The target was the PBS lyase HEAT-like repeat protein from Staphylococcus.

Target sequence: MEIKEVTQTPNPNTMKIVLQLSGDDFKPNTYSKVKDDQPDYINEILKIDGIASIFQAMNFISVDKKSDVVWDDLLPKVTDTLNEI

Starting nanobody sequence: QVKLEESGGGLVQAGGSLRLSCAASERISDDYTIAWFRQAPGAEREFVAVINLLFDATYYADSVKGRFTISRDNAKVTVYLQMNNLKREDTAVYFCAVLGTHGFSDRPEDYDYWGQGTQVTVSS

Modelled complex:
């Protein structure tokens, strides 16, 4: 899966990741638990320790970490997961 | 606690336009999501439009796509619903609501704070 951009947000627990997604009338969704009826890449990110939730929009996701975790080691785990899919 | 007040409702002929405002008592957090719902007489509250303030990401109910636009001002105190090409079926009380996360929901029961509503009546 191609990552186009990774951007900080005003919320220090939230990173924006622009992806190459397809779809015209994509309904935004928020994911906080691994479930069978979710995209595989969503579930794989949620399995990473320290991830709290994912917001999905038409051309990006935002990834929320737990407040007691830092991005230094966590963000590479997220981006490596996306690149392997 | 954020308090919400809707305004801009009224009587309009079919094909006309109205702009609704949702004024907040204080600056709304960039982590919040703001939605418009509507309720026709005898019906349940129906999702209309939503804006995620962190990203300015928007989504619309199928019945209003291409006719309605949700937006906000730079001070993040006011959210607007521009309603164009109004139809009789758009007649309802319109409510704005706040969800205290930057997520998404089209379910009224997920929203934390609600305005009192503003009446929109579309005549033939």

Every complex structure was predicted, and every effect on binding was computed from the modelled interface rather than measured.

The first candidate carried L54K and was predicted to bind far more weakly than the starting nanobody, which remained the incumbent. L54, in CDR2, had rested against target P10, whereas the lysine variant had no reliable modelled placement. A charged side chain was probably a poor match for the nonpolar proline ring.

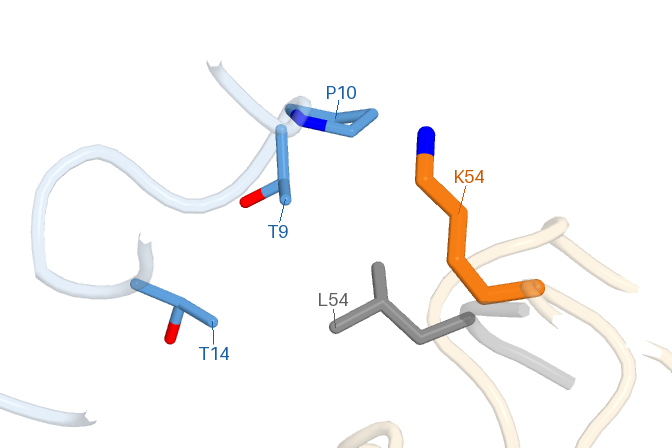
L54K beside target T9, P10 and T14, with the old side chain in gray, the new one in orange and target residues in blue. Throughout, dashed lines are the polar contacts of just the one model drawn; the description keeps to bonds found in a majority of the models.

The CDR1 substitutions D30S, D31L and T33S were together predicted to diminish binding. D31 had hydrogen-bonded to target N11, D30 had grazed target P10, and T33 had made no lasting contact. Leucine's side chain could not supply that hydrogen bond, a plausible cost, but the new complex was too uncertain to confirm it.

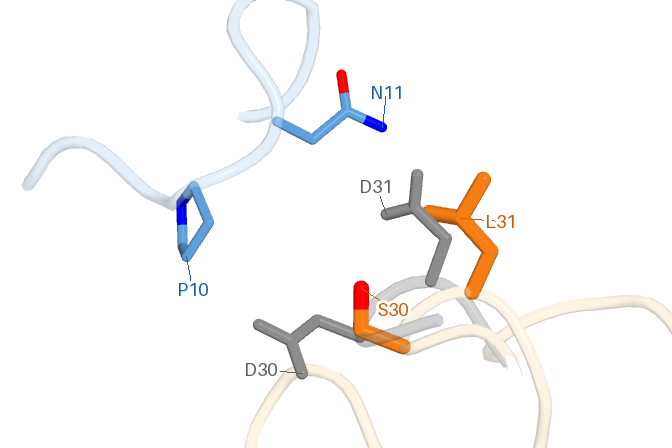
D31L and D30S near target P10 and N11.

Combining L54P, F55G and G103A gave much weaker predicted binding. Binder F55 had nestled among target T9, K16, F55, F60 and S62, while G103 in CDR3 had only brushed the target. No dependable pose emerged. Removing the aromatic ring may have emptied that patch, although proline could also have distorted CDR2.

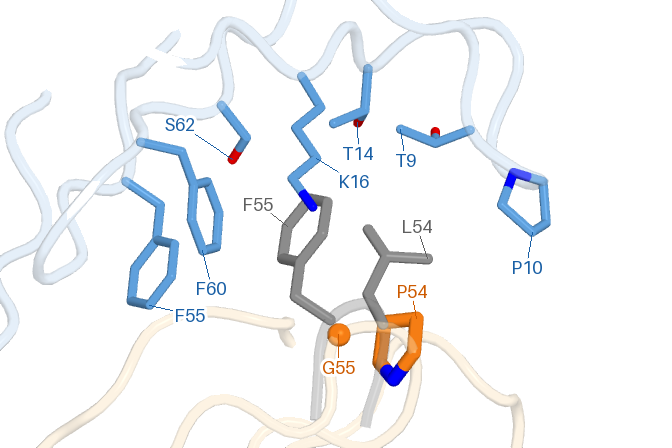
F55G and L54P, overlaid on the earlier design's pose, with target P10, K16, F55 and F60.

A candidate with D31S, F55I and Y59W was predicted to bind far more weakly. It altered the hydrogen-bond partner of target N11, the ring against the target's strands, and the CDR2 tyrosine lying on target F26, K27 and P28. Its placement was uncertain, and no single substitution could be blamed.

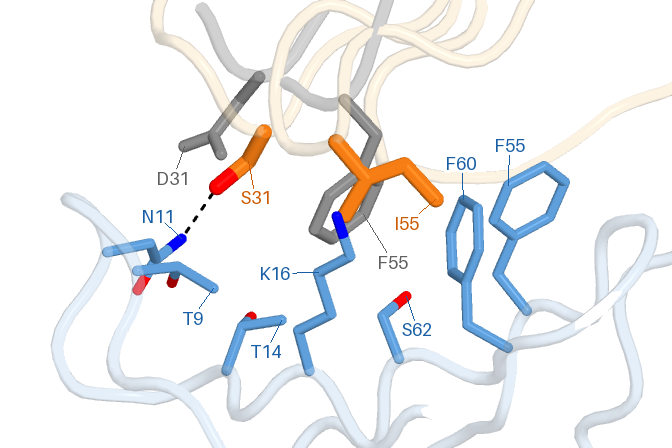
F55I and D31S with target N11, K16, F55 and F60.

N52W, in CDR2, was predicted to boost binding greatly. Asparagine had touched target F55; tryptophan kept that contact and reached target P28 as well. Nearby, binder L54 gained target N11 and T14, and binder F55 also reached T14. The broad indole ring probably filled this nonpolar region better than a small amide, outweighing the loss of Y59's contact with target K27 and F104's backbone hydrogen bond to target T30. This candidate became the incumbent.

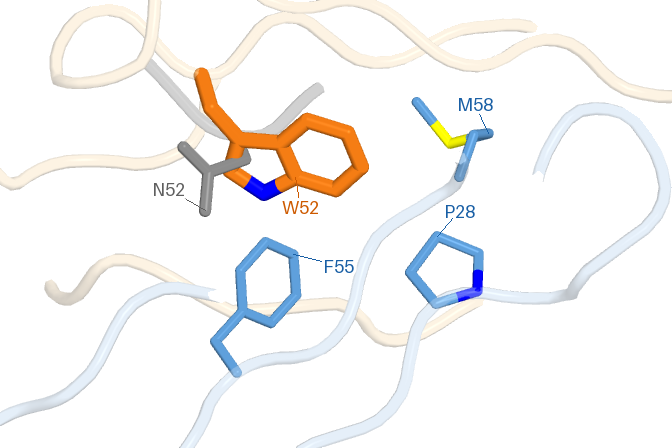
N52W beside target P28, F55 and M58.

With A57G in CDR2, the nanobody was predicted to bind more weakly than the new incumbent. Alanine had packed against target F60, but glycine merely skimmed target M58, and contacts around binder W52 and Y59 shifted. The methyl group may have both filled a small space and restrained the loop.

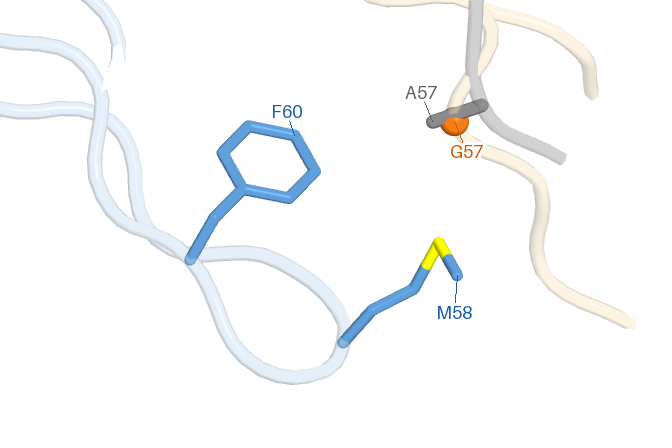
A57G near target M58 and F60.

D106E, in CDR3, left predicted binding essentially unchanged and was not kept. Either acid formed a salt bridge with target K27, suggesting that the flexible lysine could accommodate a longer partner. Binder F55 lost a backbone hydrogen bond to target K16 without an evident net cost.

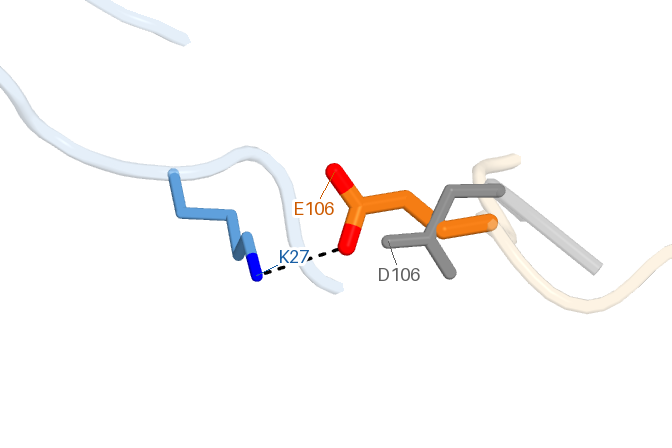
D106E beside target K27.

Together, D30W, A57L and F104L were predicted to diminish binding sharply. In the incumbent, D30 had lain at the fringe near target P10, A57 against target F60, and F104 against target K27 and P28. Crowding at binder position 57 was conceivable, but the candidate could not be placed reliably enough to tell.

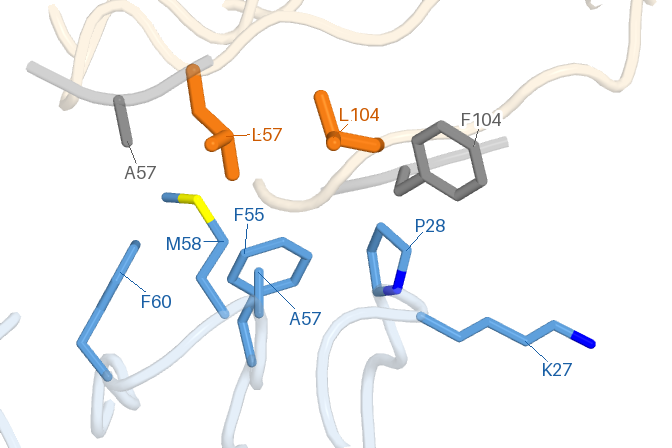
F104L and A57L with target K27, P28, M58 and F60.

Predicted binding also fell steeply with D31Q, F55N and Y59F, and the modelled orientation was unreliable. Binder F55 had covered target T9, T14, F55, F60 and S62, a surface that a small polar amide would probably fit poorly. Changing D31's bond to target N11 or Y59's packing on target P28 and M58 could have contributed too.

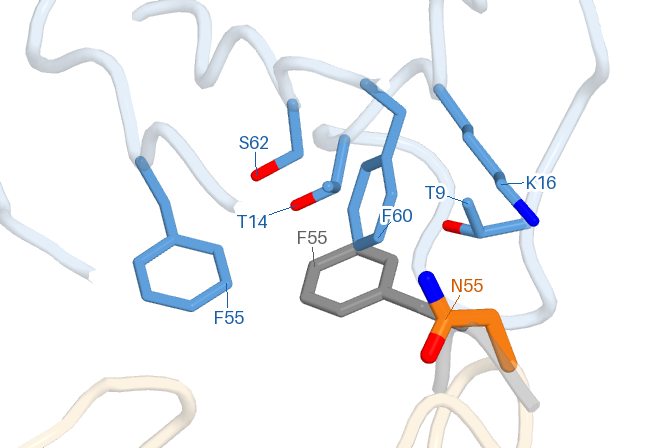
F55N, superimposed on the earlier design's pose, with target T9, T14, F55, F60 and S62.

The candidate bearing L54F, Y59R and D106I was predicted to bind much more weakly. L54 had fitted against target T9, P10, N11 and T14, where a rigid ring might have been awkward. The other substitutions added positive charge near target K27 and removed its acidic partner. Without a trustworthy pose, these explanations remained conjecture.

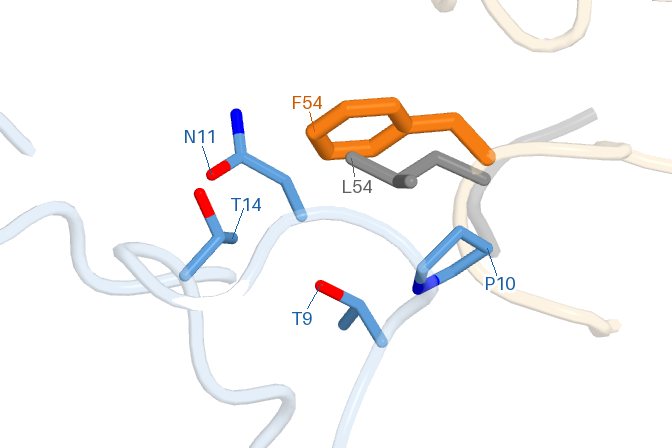
L54F among target T9, P10, N11 and T14.

D30N, Y59P and G103N were jointly predicted to diminish binding severely, leaving no well-defined complex. D30 and G103 had made only glancing contacts, whereas Y59 had lain on target P28 and M58. Proline, which lacks an aromatic face and constrains the backbone, was a reasonable but unproven suspect.

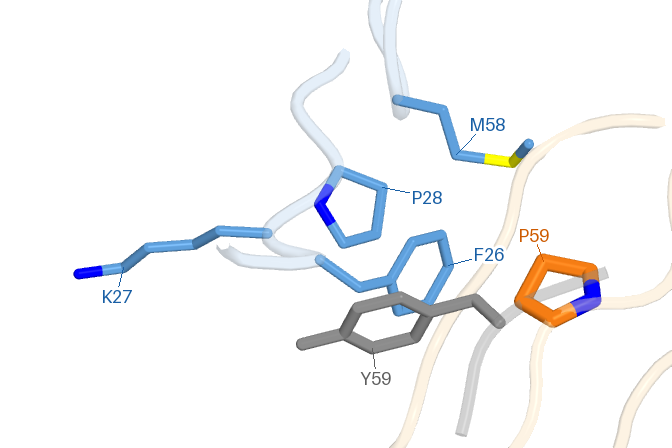
Y59P with target F26, K27, P28 and M58.

On its own, L54Y was predicted to diminish binding. Tyrosine hydrogen-bonded to the backbone of target Q8 and kept target T9 and P10, but gave up N11 and T14. Neighbouring binder F55 lost target T9 and T14 and its backbone bond to target K16. The new hydrogen bond, even with added packing by binder Y59 and H102, apparently did not repay the disturbed fit.

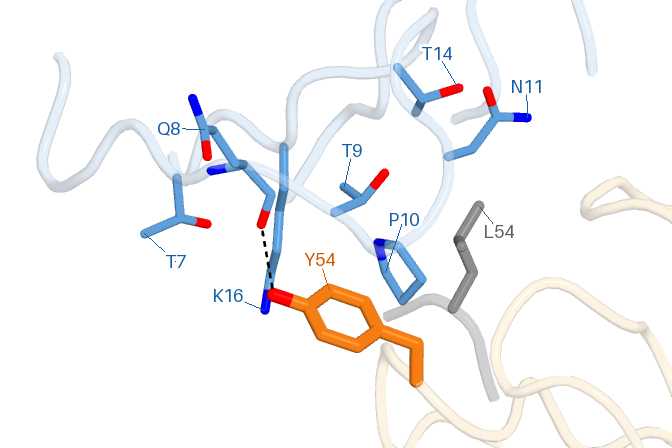
L54Y near target Q8, T9, P10, N11 and T14.

Far weaker binding was predicted for L54I, Y59P and D106E in combination. Isoleucine held target T9 and T14 but lost P10 and N11, perhaps because it branches closer to the backbone than leucine. Proline traded target P28 for F26, and E106 made no stable contact. Binder W52 also lost target P28, while F47 and F104 met target F26, suggesting a rearrangement around that target loop.

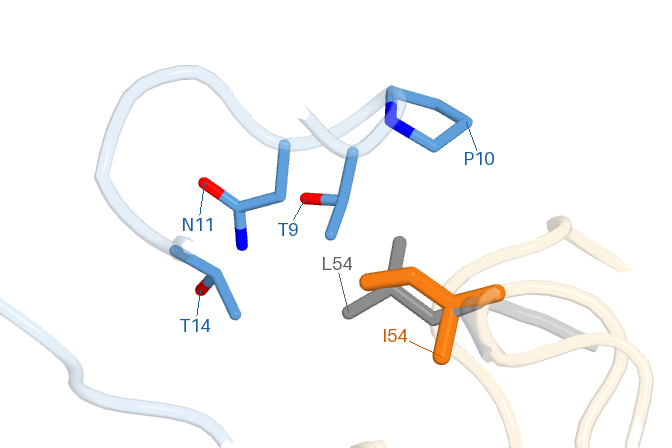
L54I beside target T9, P10, N11 and T14.

Y59V alone was predicted to diminish binding greatly. Valine still touched target P28 and M58, and binder W52 even gained target A57, so the contact partners did not explain the result. A broad aromatic face may have covered the same residues more fully.

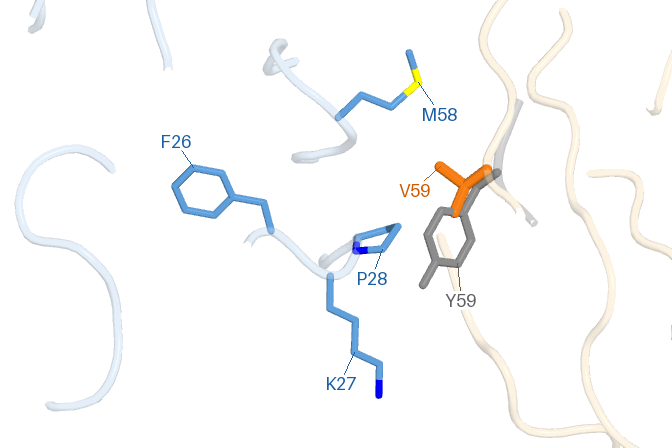
Y59V near target F26, K27, P28 and M58.

The F55M candidate was predicted to bind more weakly. Methionine preserved the backbone hydrogen bond to target K16 and packing on target F60 and S62, but lost target T9, T14 and F55. Hydrophobicity alone thus seemed insufficient: a slender chain did not span the patch as the ring had.

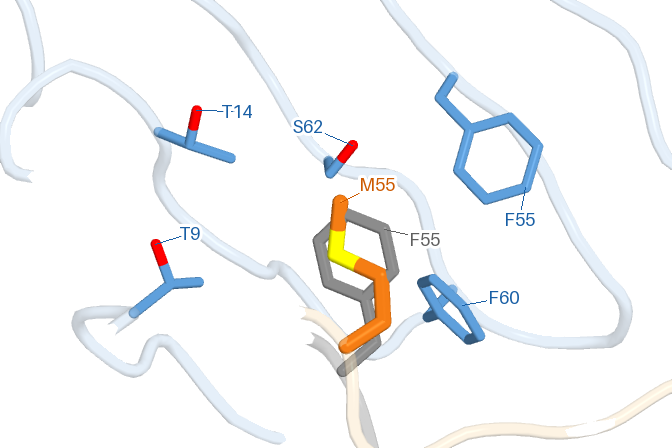
F55M among target T9, T14, F55, F60 and S62.

With T58M, Y59W and D106E, the nanobody was predicted to bind more tightly, and all three joined W52 in the incumbent. W59 retained target P28 and M58 and added K27, while W52 gained target A57. Binder residue 58 still only grazed target M58, and both E106 and F104 lost contact with target K27. The larger ring was a plausible source of the gain, though it was never isolated. Its earlier appearance had been in a different setting, alongside D31S and F55I and without W52.

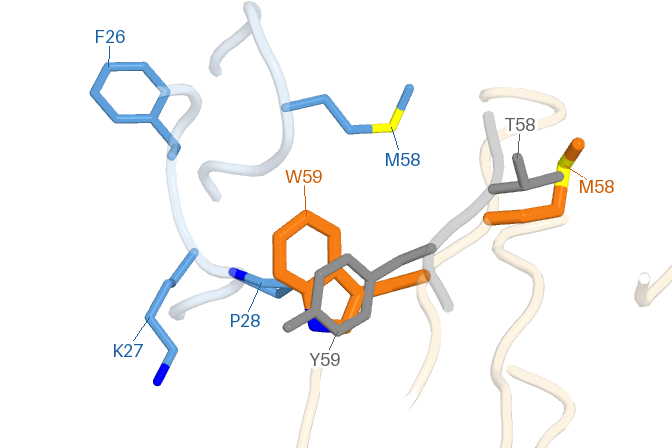
Y59W and T58M with target F26, K27, P28 and M58.

Adding L54Y, F55L and G103K to this incumbent was predicted to diminish binding sharply. Tyrosine again lost target N11 and T14. Leucine held target F55 and F60 and engaged K16, but relinquished T9, T14 and S62, while K103 scarcely reached target F55. Poorer coverage by CDR2 probably contributed, as the single substitutions at binder positions 54 and 55 had suggested.

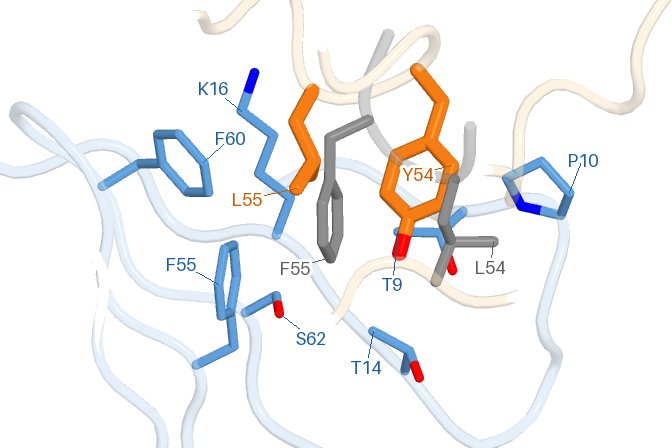
F55L and L54Y with target T9, P10, T14, K16, F55 and F60.

The CDR3 substitutions G100K, T101G and F104G were predicted to boost binding greatly and were carried forward. Binder positions 100 and 101 had no persistent contact before or after, and G104 only brushed target P28 and F55, where F104 had packed against P28. The gains lay elsewhere: G103 formed a backbone hydrogen bond to target T30, W52 reached target M58, and W59 reached target D25, although D30 lost target P10. Less bulk and more backbone freedom may have let the loop settle closer, but the three contributions could not be separated.

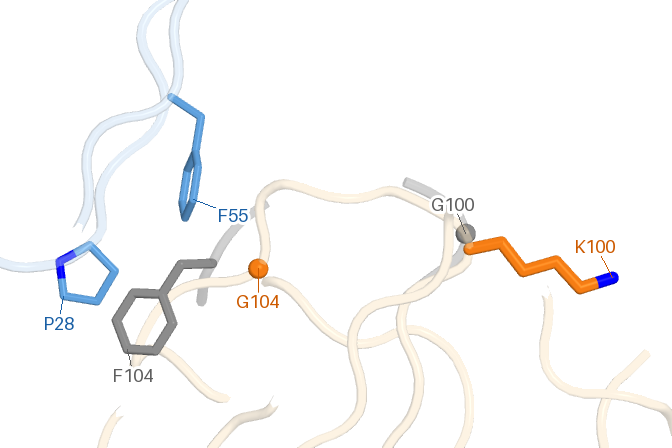
F104G and G100K with target P28 and F55.

The best design overall combined N52W, T58M, Y59W, G100K, T101G, F104G and D106E. It had a confidently modelled interface and was predicted to bind far more tightly than the starting nanobody.

Final sequence: QVKLEESGGGLVQAGGSLRLSCAASERISDDYTIAWFRQAPGAEREFVAVIWLLFDAMWYADSVKGRFTISRDNAKVTVYLQMNNLKREDTAVYFCAVLKGHGGSERPEDYDYWGQGTQVTVSS

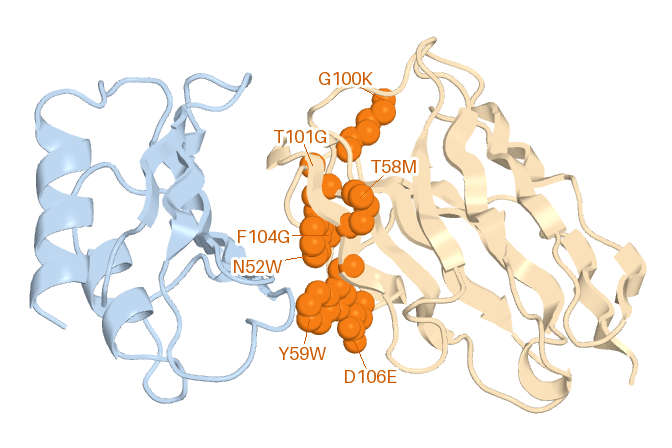
The whole final complex, with the target in pale blue, the binder in pale orange and side chains that differ from the start as orange spheres.

Against this target, the predictions favored a closely fitted, hydrophobic CDR2. Binder position 52 was best served by tryptophan, spanning target P28, F55, A57 and M58, and position 59 by a large aromatic, with tryptophan covering target D25, K27, P28 and M58. Leucine at binder position 54 suited target T9, P10, N11 and T14, phenylalanine at 55 suited the strand surface around target F55 and F60, and alanine at 57 supplied a methyl group against target F60.

Around this core, the favored model had hydrogen bonds from binder D31 to target N11, H102 to target D64, the G103 backbone to target T30, and R107 to target N29, with S105 resting on target P28. A glycine-rich CDR3 was favored as a set of substitutions, and the salt bridge to target K27 appeared dispensable. The predictions argued against lysine or tyrosine at binder position 54, against giving up the ring at 55 or 59, and against trimming 57 to glycine.